Side-chain swaps in a nanobody directed at a Ureaplasma HPr protein

The target was an HPr family phosphocarrier protein from Ureaplasma, with the sequence: MVRRKYIIKAKVEDFIKCISSLVNQTCDFSSSIKVHANNMKADGKSIINIMALGIVENTAVEFVANGDDEHEAIQRIHEILERYEVI

The starting nanobody, numbered sequentially along its chain, was: QVQLVESGGGSVQAGGSLRLSCAASGNISNYVWFGWFRQAPGKEREGVAALVVSDGKKYYADSVKGRFTVSLDNAKNTVYLQMNSLKPEDTALYYCAAKLRSNSAGRSGGDSNIYWGQGTQVTVSA

The predicted pose of the binder on its target:
């Protein structure tokens, strides 16, 4: 199990675009992905459930990957967040 | 105060169709997204469909893709969920949810500005 925490630096609509790409890419990993924010949790492979976390600019968000490819999954998540400039 | 009122639920045979409505208070431009969620007895609430107001992009759970359509009628301040080819496993209490823009509804620290309706029951018989 690996986890990584971020502070979101993008407005909601830009974050949603990022999460759309993230979900599409994380579905290729066998690891389970969880997203924690605002004292709630969501399946990291479900964009609609992530949207319900209410993430806005300056929200602390934690990604948790657990499985055989957990290190690759968490690294890919990091790269996507950087590419979309949401962190 | 934000209000979301669902309607259109009911009982239908498998293979049938229903259209859910969610009437939203205020101006549609005050919202970031609208979503439909459902919860069956003994299960966690799951996202079904969502629509982002600014660009009209729509998102669906894999289990409903190709059968359900989310849409927005700006003139009526109403979001719809058209549900076709219904299955018994679609039986659930369906909720409308919406994210309000922070500048449209007073600011509060840690406030997510997500509002939920009361839910409307959908029952699909085999």
């Amino acid at each position: 199990m690996v986890r990584r925490k971020y502070i979101i630096k993008a407005k909601v609509e830009d974050f949603i675009k990022c999460i759309s790409s993230l979900v599409n890419q994380t579905c290729d990993f066998s690891s389970s992905i969880k997203v924690h924010a605002n004292n709630m949790k969501a399946d990291g492979k479900s964009i609609i459930n992530i949207m319900a976390l209410g993430i806005v600019e300056n929200t602390a968000v934690e990604f948790v990957a657990n499985g055989d490819d957990e290190h690759e999954a968490i690294q890919r998540i990091h790269e996507i967040l950087e590419r979309y400039e949401v962190i | 105060q934000v209000q979301l009122v669902e309607s259109g639920g009911g009982s239908v045979q498998a293979g049938g169709s229903l259209r859910l409505s969610c009437a939203a208070s205020g101006n549609i431009s005050n919202y970031v997204w609208f979503g439909w969620f459902r919860q069956a007895p003994g299960k966690e609430r799951e996202g079904v469909a969502a629509l982002v107001v600014s660009d009209g992009k729509k998102y669906y759970a894999d289990s409903v893709k190709g059968r359900f359509t989310v849409s927005l009628d700006n003139a009526k301040n109403t979001v719809y969920l058209q549900m076709n080819s219904l299955k018994p496993e679609d039986t659930a209490l369906y909720y409308c949810a919406a994210k309000l823009r922070s500048n449209s509804a007073g600011r509060s620290g840690g406030d997510s500005n997500i509002y939920w309706g009361q839910g409307t029951q959908v029952t699909v018989s085999a």

All structures and binding effects described here were computed rather than measured.

In the first step, Y59W/I114L rendered the binder less sticky toward the target in the prediction. In CDR2, W59 lay against target I47 and I48, as tyrosine had. In CDR3, L114 kept target A52 but lost G54. Binder K99 gained a hydrogen bond to the backbone of target I55, and binder W116 reached target A52. These contacts did not explain the decline, and the starting design remained the incumbent, the best so far.

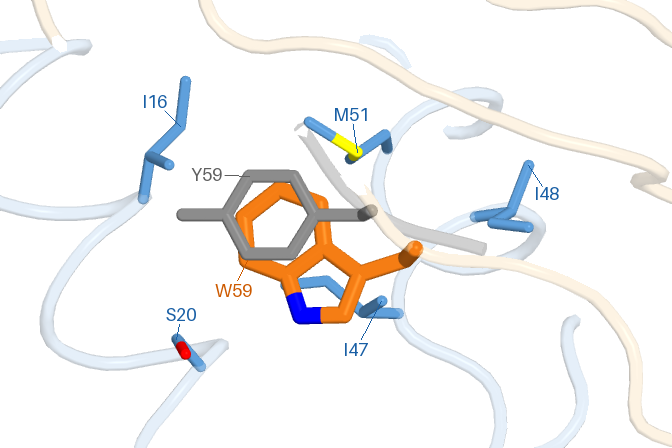
Y59W is shown with the old side chain in gray, the new one in orange, and target I16, S20, I47, I48 and M51 in blue. Here and below, any dashes link polar atoms that lie close in one sampled model; a bond that most other predictions lack is treated as absent in the text.

The next swap evaluated was S112N, predicted to bind as tightly as the incumbent. Both small polar side chains rested against target G54 from this CDR3 position, so the amide apparently added little. Like every swap that merely tied, it was set aside.

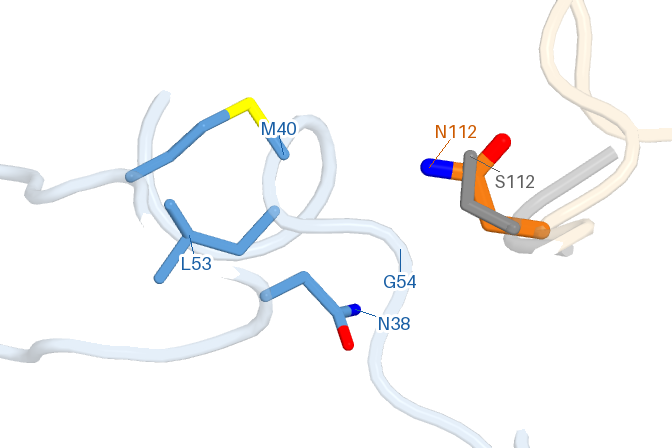
S112N is shown with target N38, M40, L53 and G54.

Assessed next, Y59Q was predicted to underperform the incumbent by a wide margin. Tyrosine had covered target I47 and I48, whereas the variant could not be placed reliably on the target. A flexible, polar glutamine was probably a poor substitute for a broad ring over two hydrophobic isoleucines.

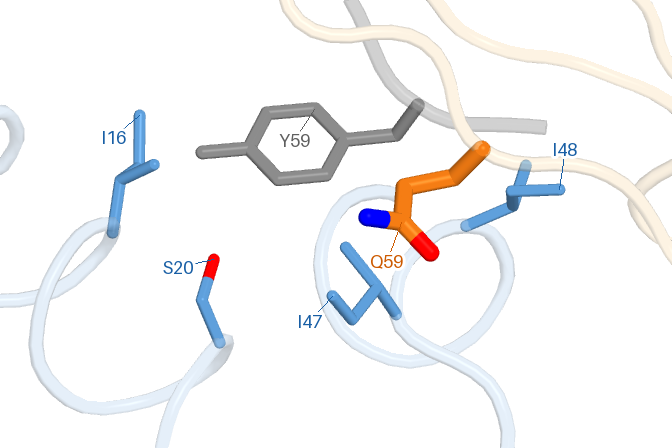
Y59Q is shown with target I16, S20, I47 and I48.

W33T, applied to the incumbent, yielded a far looser predicted binder. This CDR1 tryptophan had lain against target M51 and A52, and with threonine no dependable binding arrangement emerged. The short side chain presumably could not cover this nonpolar stretch of helix as the indole had.

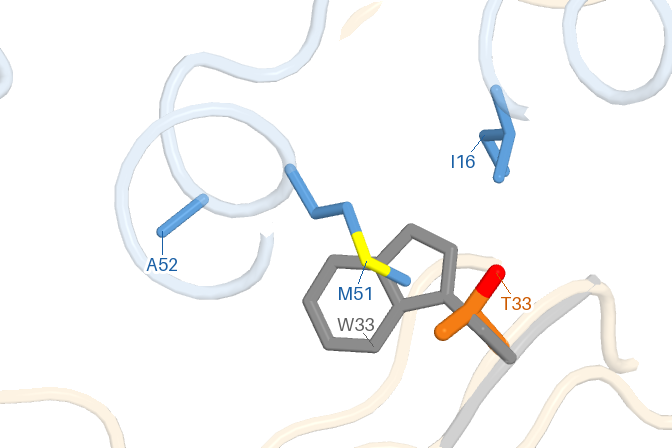
W33T, laid onto the earlier design's pose, is shown with target I16, M51 and A52.

For W33V/Y59G, the predicted outcome was far worse. The pair removed both the ring facing target M51 and A52 and the ring facing target I47 and I48, leaving the modelled complex uncertain. The two effects could not be separated, but the result agreed with the single swaps at these positions.

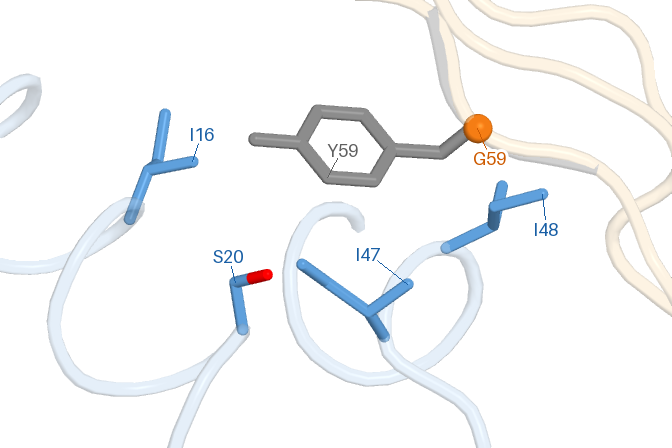
Y59G, laid onto the earlier design's pose, is shown with target I47 and I48.

When K99Q was introduced, predicted binding improved, and the variant became the incumbent. The CDR3 lysine had only grazed target V12 and V56. Glutamine also brushed target M51, G54 and I55, while binder framework residue W116 settled against target A52. A neutral side chain may have been easier to accommodate than a charged one beside this largely nonpolar surface.

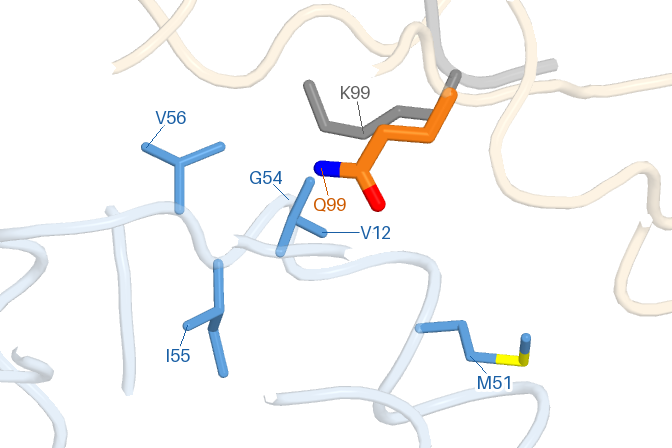
K99Q is shown with target V12, M51, G54, I55 and V56.

In the following step, Q99I left the modelled binder no more or less sticky. Isoleucine traded glutamine's light contacts for firmer contact with target V12. Binder V32 reached target I16, binder Y59 reached target M51, and binder N113 hydrogen-bonded to the backbone of target G54. However, binder S112 and W116 parted from target G54 and A52, respectively. Gains and losses may have cancelled, and Q99 stayed.

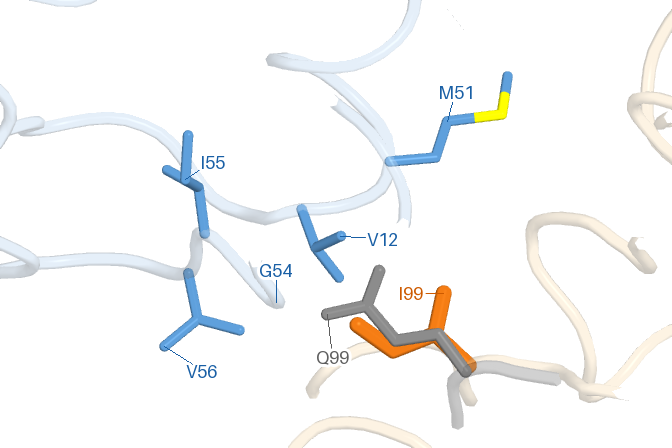
Q99I is shown with target V12, M51, G54, I55 and V56.

The pair evaluated next, W33V/S108W, gave a far looser predicted binder than the incumbent. W33 had spanned target I16, M51 and A52, but valine reached only M51. CDR3 position 108 made no lasting target contact with either side chain. The lost indole was the likelier cause, given W33T, although neither swap was tested alone.

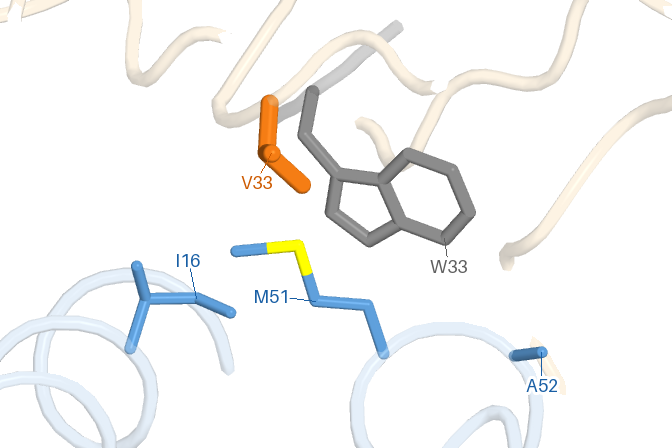
W33V is shown with target I16, M51 and A52.

On assessment, D111I/S112Q was predicted to perform like the incumbent. In CDR3, isoleucine gave up the aspartate's faint contact with target V56, while the longer Q112 met target V56 instead of G54. This target loop seemed to accept either arrangement.

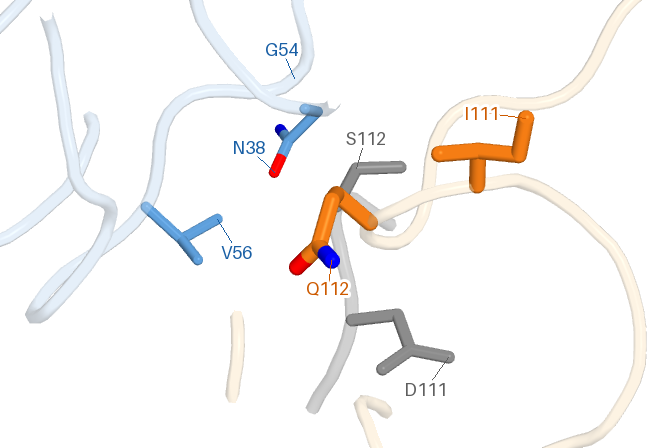
D111I and S112Q are shown with target N38, G54 and V56.

Applying R107G/N113G yielded a binder computed to be equivalent to the incumbent. Neither CDR3 position engaged the target consistently before or after, which probably explained why both side chains, and a positive charge, could be spared.

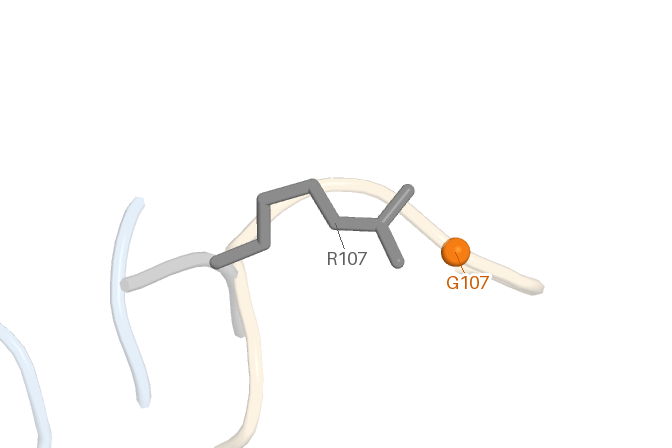
R107G is shown with the old binder laid onto the new pose and no target residue close enough to draw.

For V32K/Q99Y, the prediction was far worse binding. In CDR1, K32 kept valine's contacts with target V12 and E13 and formed a salt bridge to E13, while binder R101 lost its own bridge to that glutamate. Y99 pressed against target V12 and G54, which glutamine had only brushed. Competition for E13 or crowding by the ring could have been responsible, but neither swap was isolated.

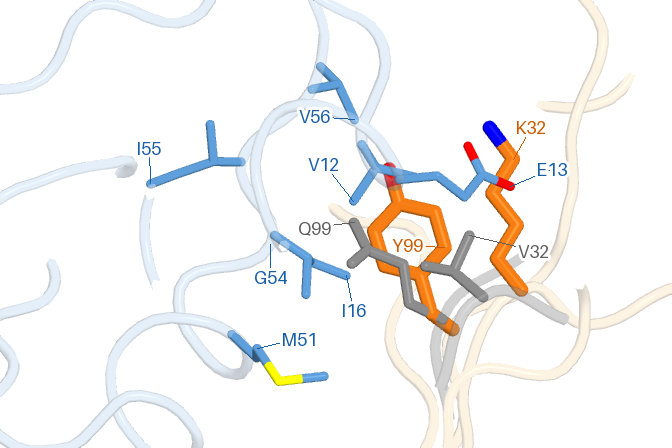
V32K and Q99Y are shown with target residues including V12, E13 and G54.

When R101H/S108E was introduced, predicted binding held steady. In CDR3, histidine stayed against target E13, replacing arginine's salt bridge with a hydrogen bond. Position 108 still had no stable partner, and binder I114 lost contact with target A52. The salt bridge thus appeared dispensable, at least where another polar contact replaced it.

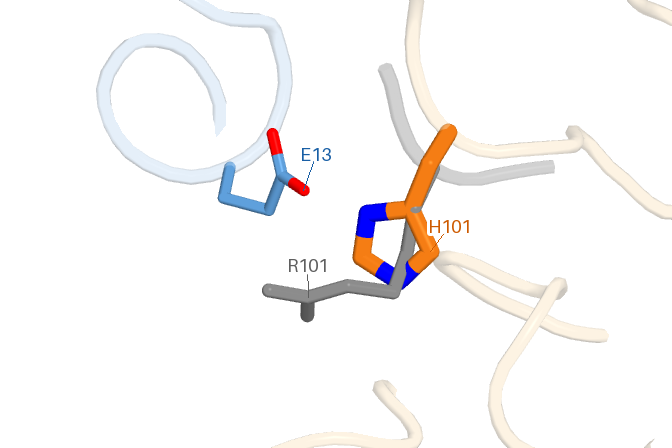
R101H is shown with target E13.

In the next step, I114G made the binder neither more nor less sticky in the prediction. Isoleucine had leaned on target A52 and G54, whereas glycine only skimmed G54. Binder Q99 drew closer to target G54 as binder S112 left it, and binder S102 met target K11. These adjustments in CDR3 may have offset the missing side chain.

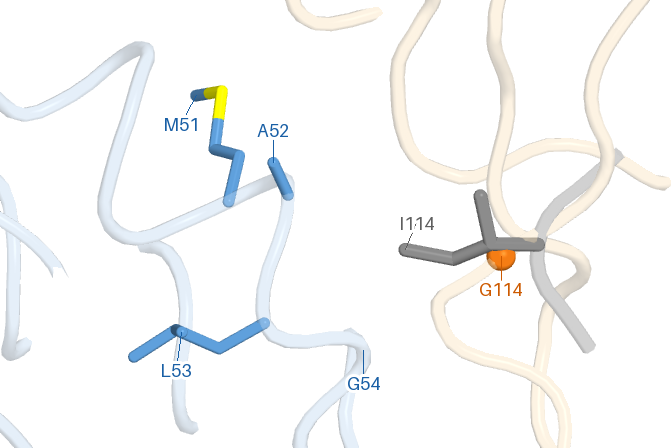
I114G is shown with target M51, A52, L53 and G54.

S102G was then evaluated, and the variant was expected to bind as tightly as the incumbent. The CDR3 serine had hydrogen-bonded to target E13, and glycine made no persistent contact. That bond was apparently worth little, perhaps because water could satisfy the glutamate equally well.

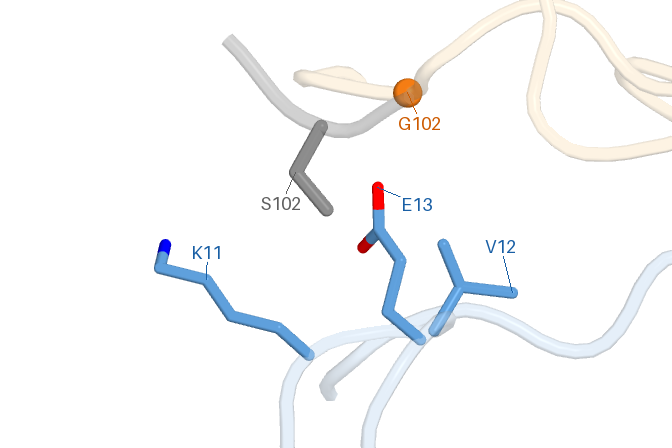
S102G is shown with target K11, V12 and E13.

Assessed together, A105R/S108G performed like the incumbent in the prediction. Neither CDR3 position had a regular target partner in either design, so the added charge and flexibility presumably had little to act on.

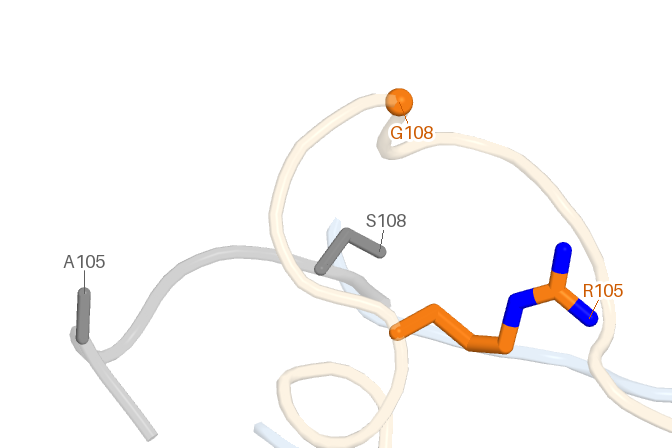
A105R and S108G are shown with the old binder laid onto the new pose and no target residue close enough to draw.

S102P/I114V, applied to the incumbent, yielded a tighter predicted binder and was carried forward. Proline exchanged serine's hydrogen bond to target E13 for nonpolar contact with target V56. The smaller V114 sat lightly by target M51, A52 and G54, where isoleucine had met the latter two more firmly. Proline may also have stiffened CDR3 in a useful shape, but the gain could be assigned only to the pair.

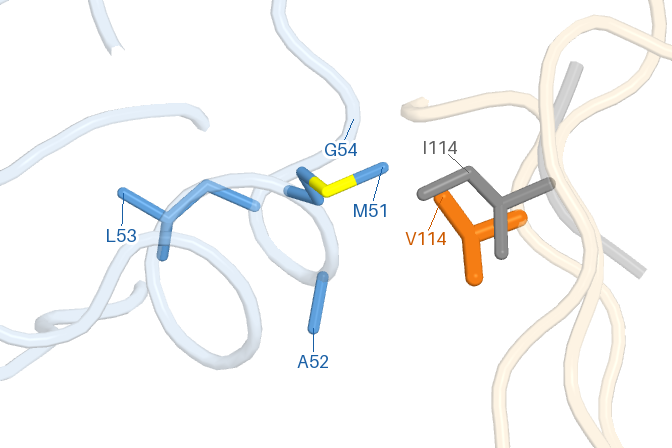
I114V is shown with target M51, A52, L53 and G54.

For S112D, the computed verdict was no appreciable difference. Serine had rested against target G54, while aspartate found no lasting partner. Together with the earlier asparagine and glutamine variants, this suggested that position 112 contributed little.

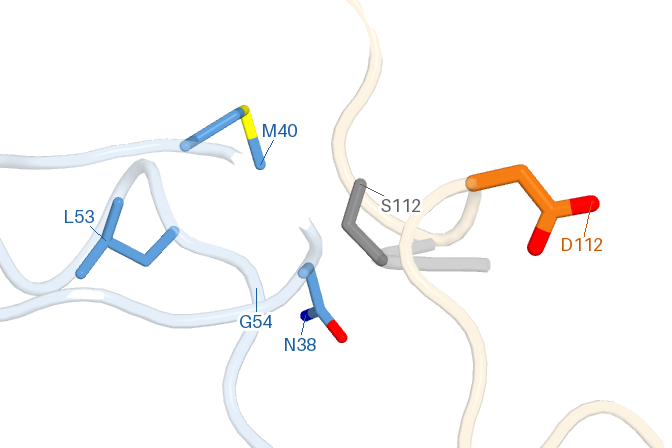
S112D is shown with target N38, M40, L53 and G54.

When W33Y was introduced, predicted binding declined. Tyrosine kept contact with target M51 and hydrogen-bonded to its backbone, but lost tryptophan's contact with target A52. Binder Y59 gained contact with target M51 as binder A50 lost it. The decline was smaller than with threonine, suggesting that a single ring replaced part of the indole's surface, though the new bond did not make up the rest.

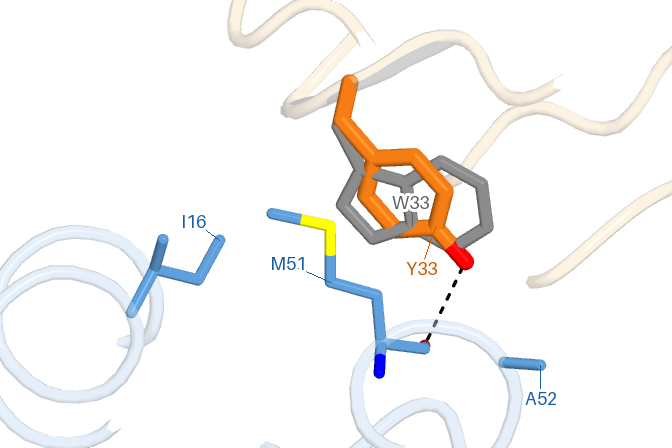
W33Y is shown with target I16, M51 and A52.

The best design overall carried K99Q/S102P/I114V, had a confidently modelled interface and was predicted to bind far better than the start: QVQLVESGGGSVQAGGSLRLSCAASGNISNYVWFGWFRQAPGKEREGVAALVVSDGKKYYADSVKGRFTVSLDNAKNTVYLQMNSLKPEDTALYYCAAQLRPNSAGRSGGDSNVYWGQGTQVTVSA

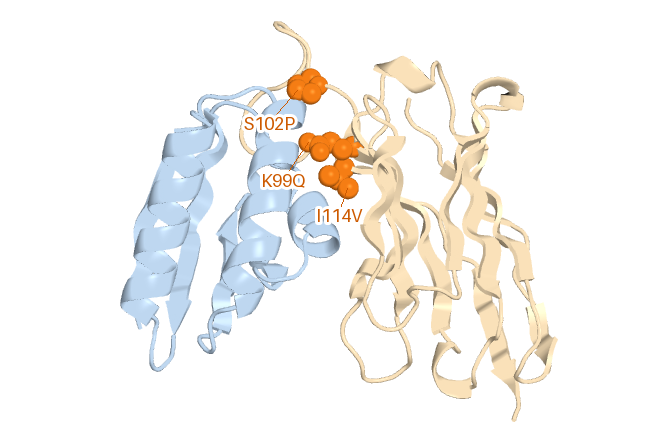
The final complex is shown with the target in pale blue, the binder in pale orange and the side chains changed from the start as orange spheres.

Overall, the predictions favored a binder that covered the target's hydrophobic helical surface with aromatic side chains: W33 against target M51 and A52, and Y59 against target S20, I47 and I48. Around them, binder F37, A50 and W116 added nonpolar contacts, and binder G47 made a backbone hydrogen bond with target N49, although none of these was varied. Beside the target's G54 to V56 loop, the predictions preferred a neutral residue, glutamine or isoleucine, to lysine at binder position 99, and favored P102 together with V114. Arginine or histidine at binder position 101 served target E13, while swaps at binder positions 105, 107, 108 and 111 to 113 brought no predicted gain. The changes to avoid were smaller side chains at position 33, loss of the ring at position 59, and the pairs Y59W/I114L and V32K/Q99Y.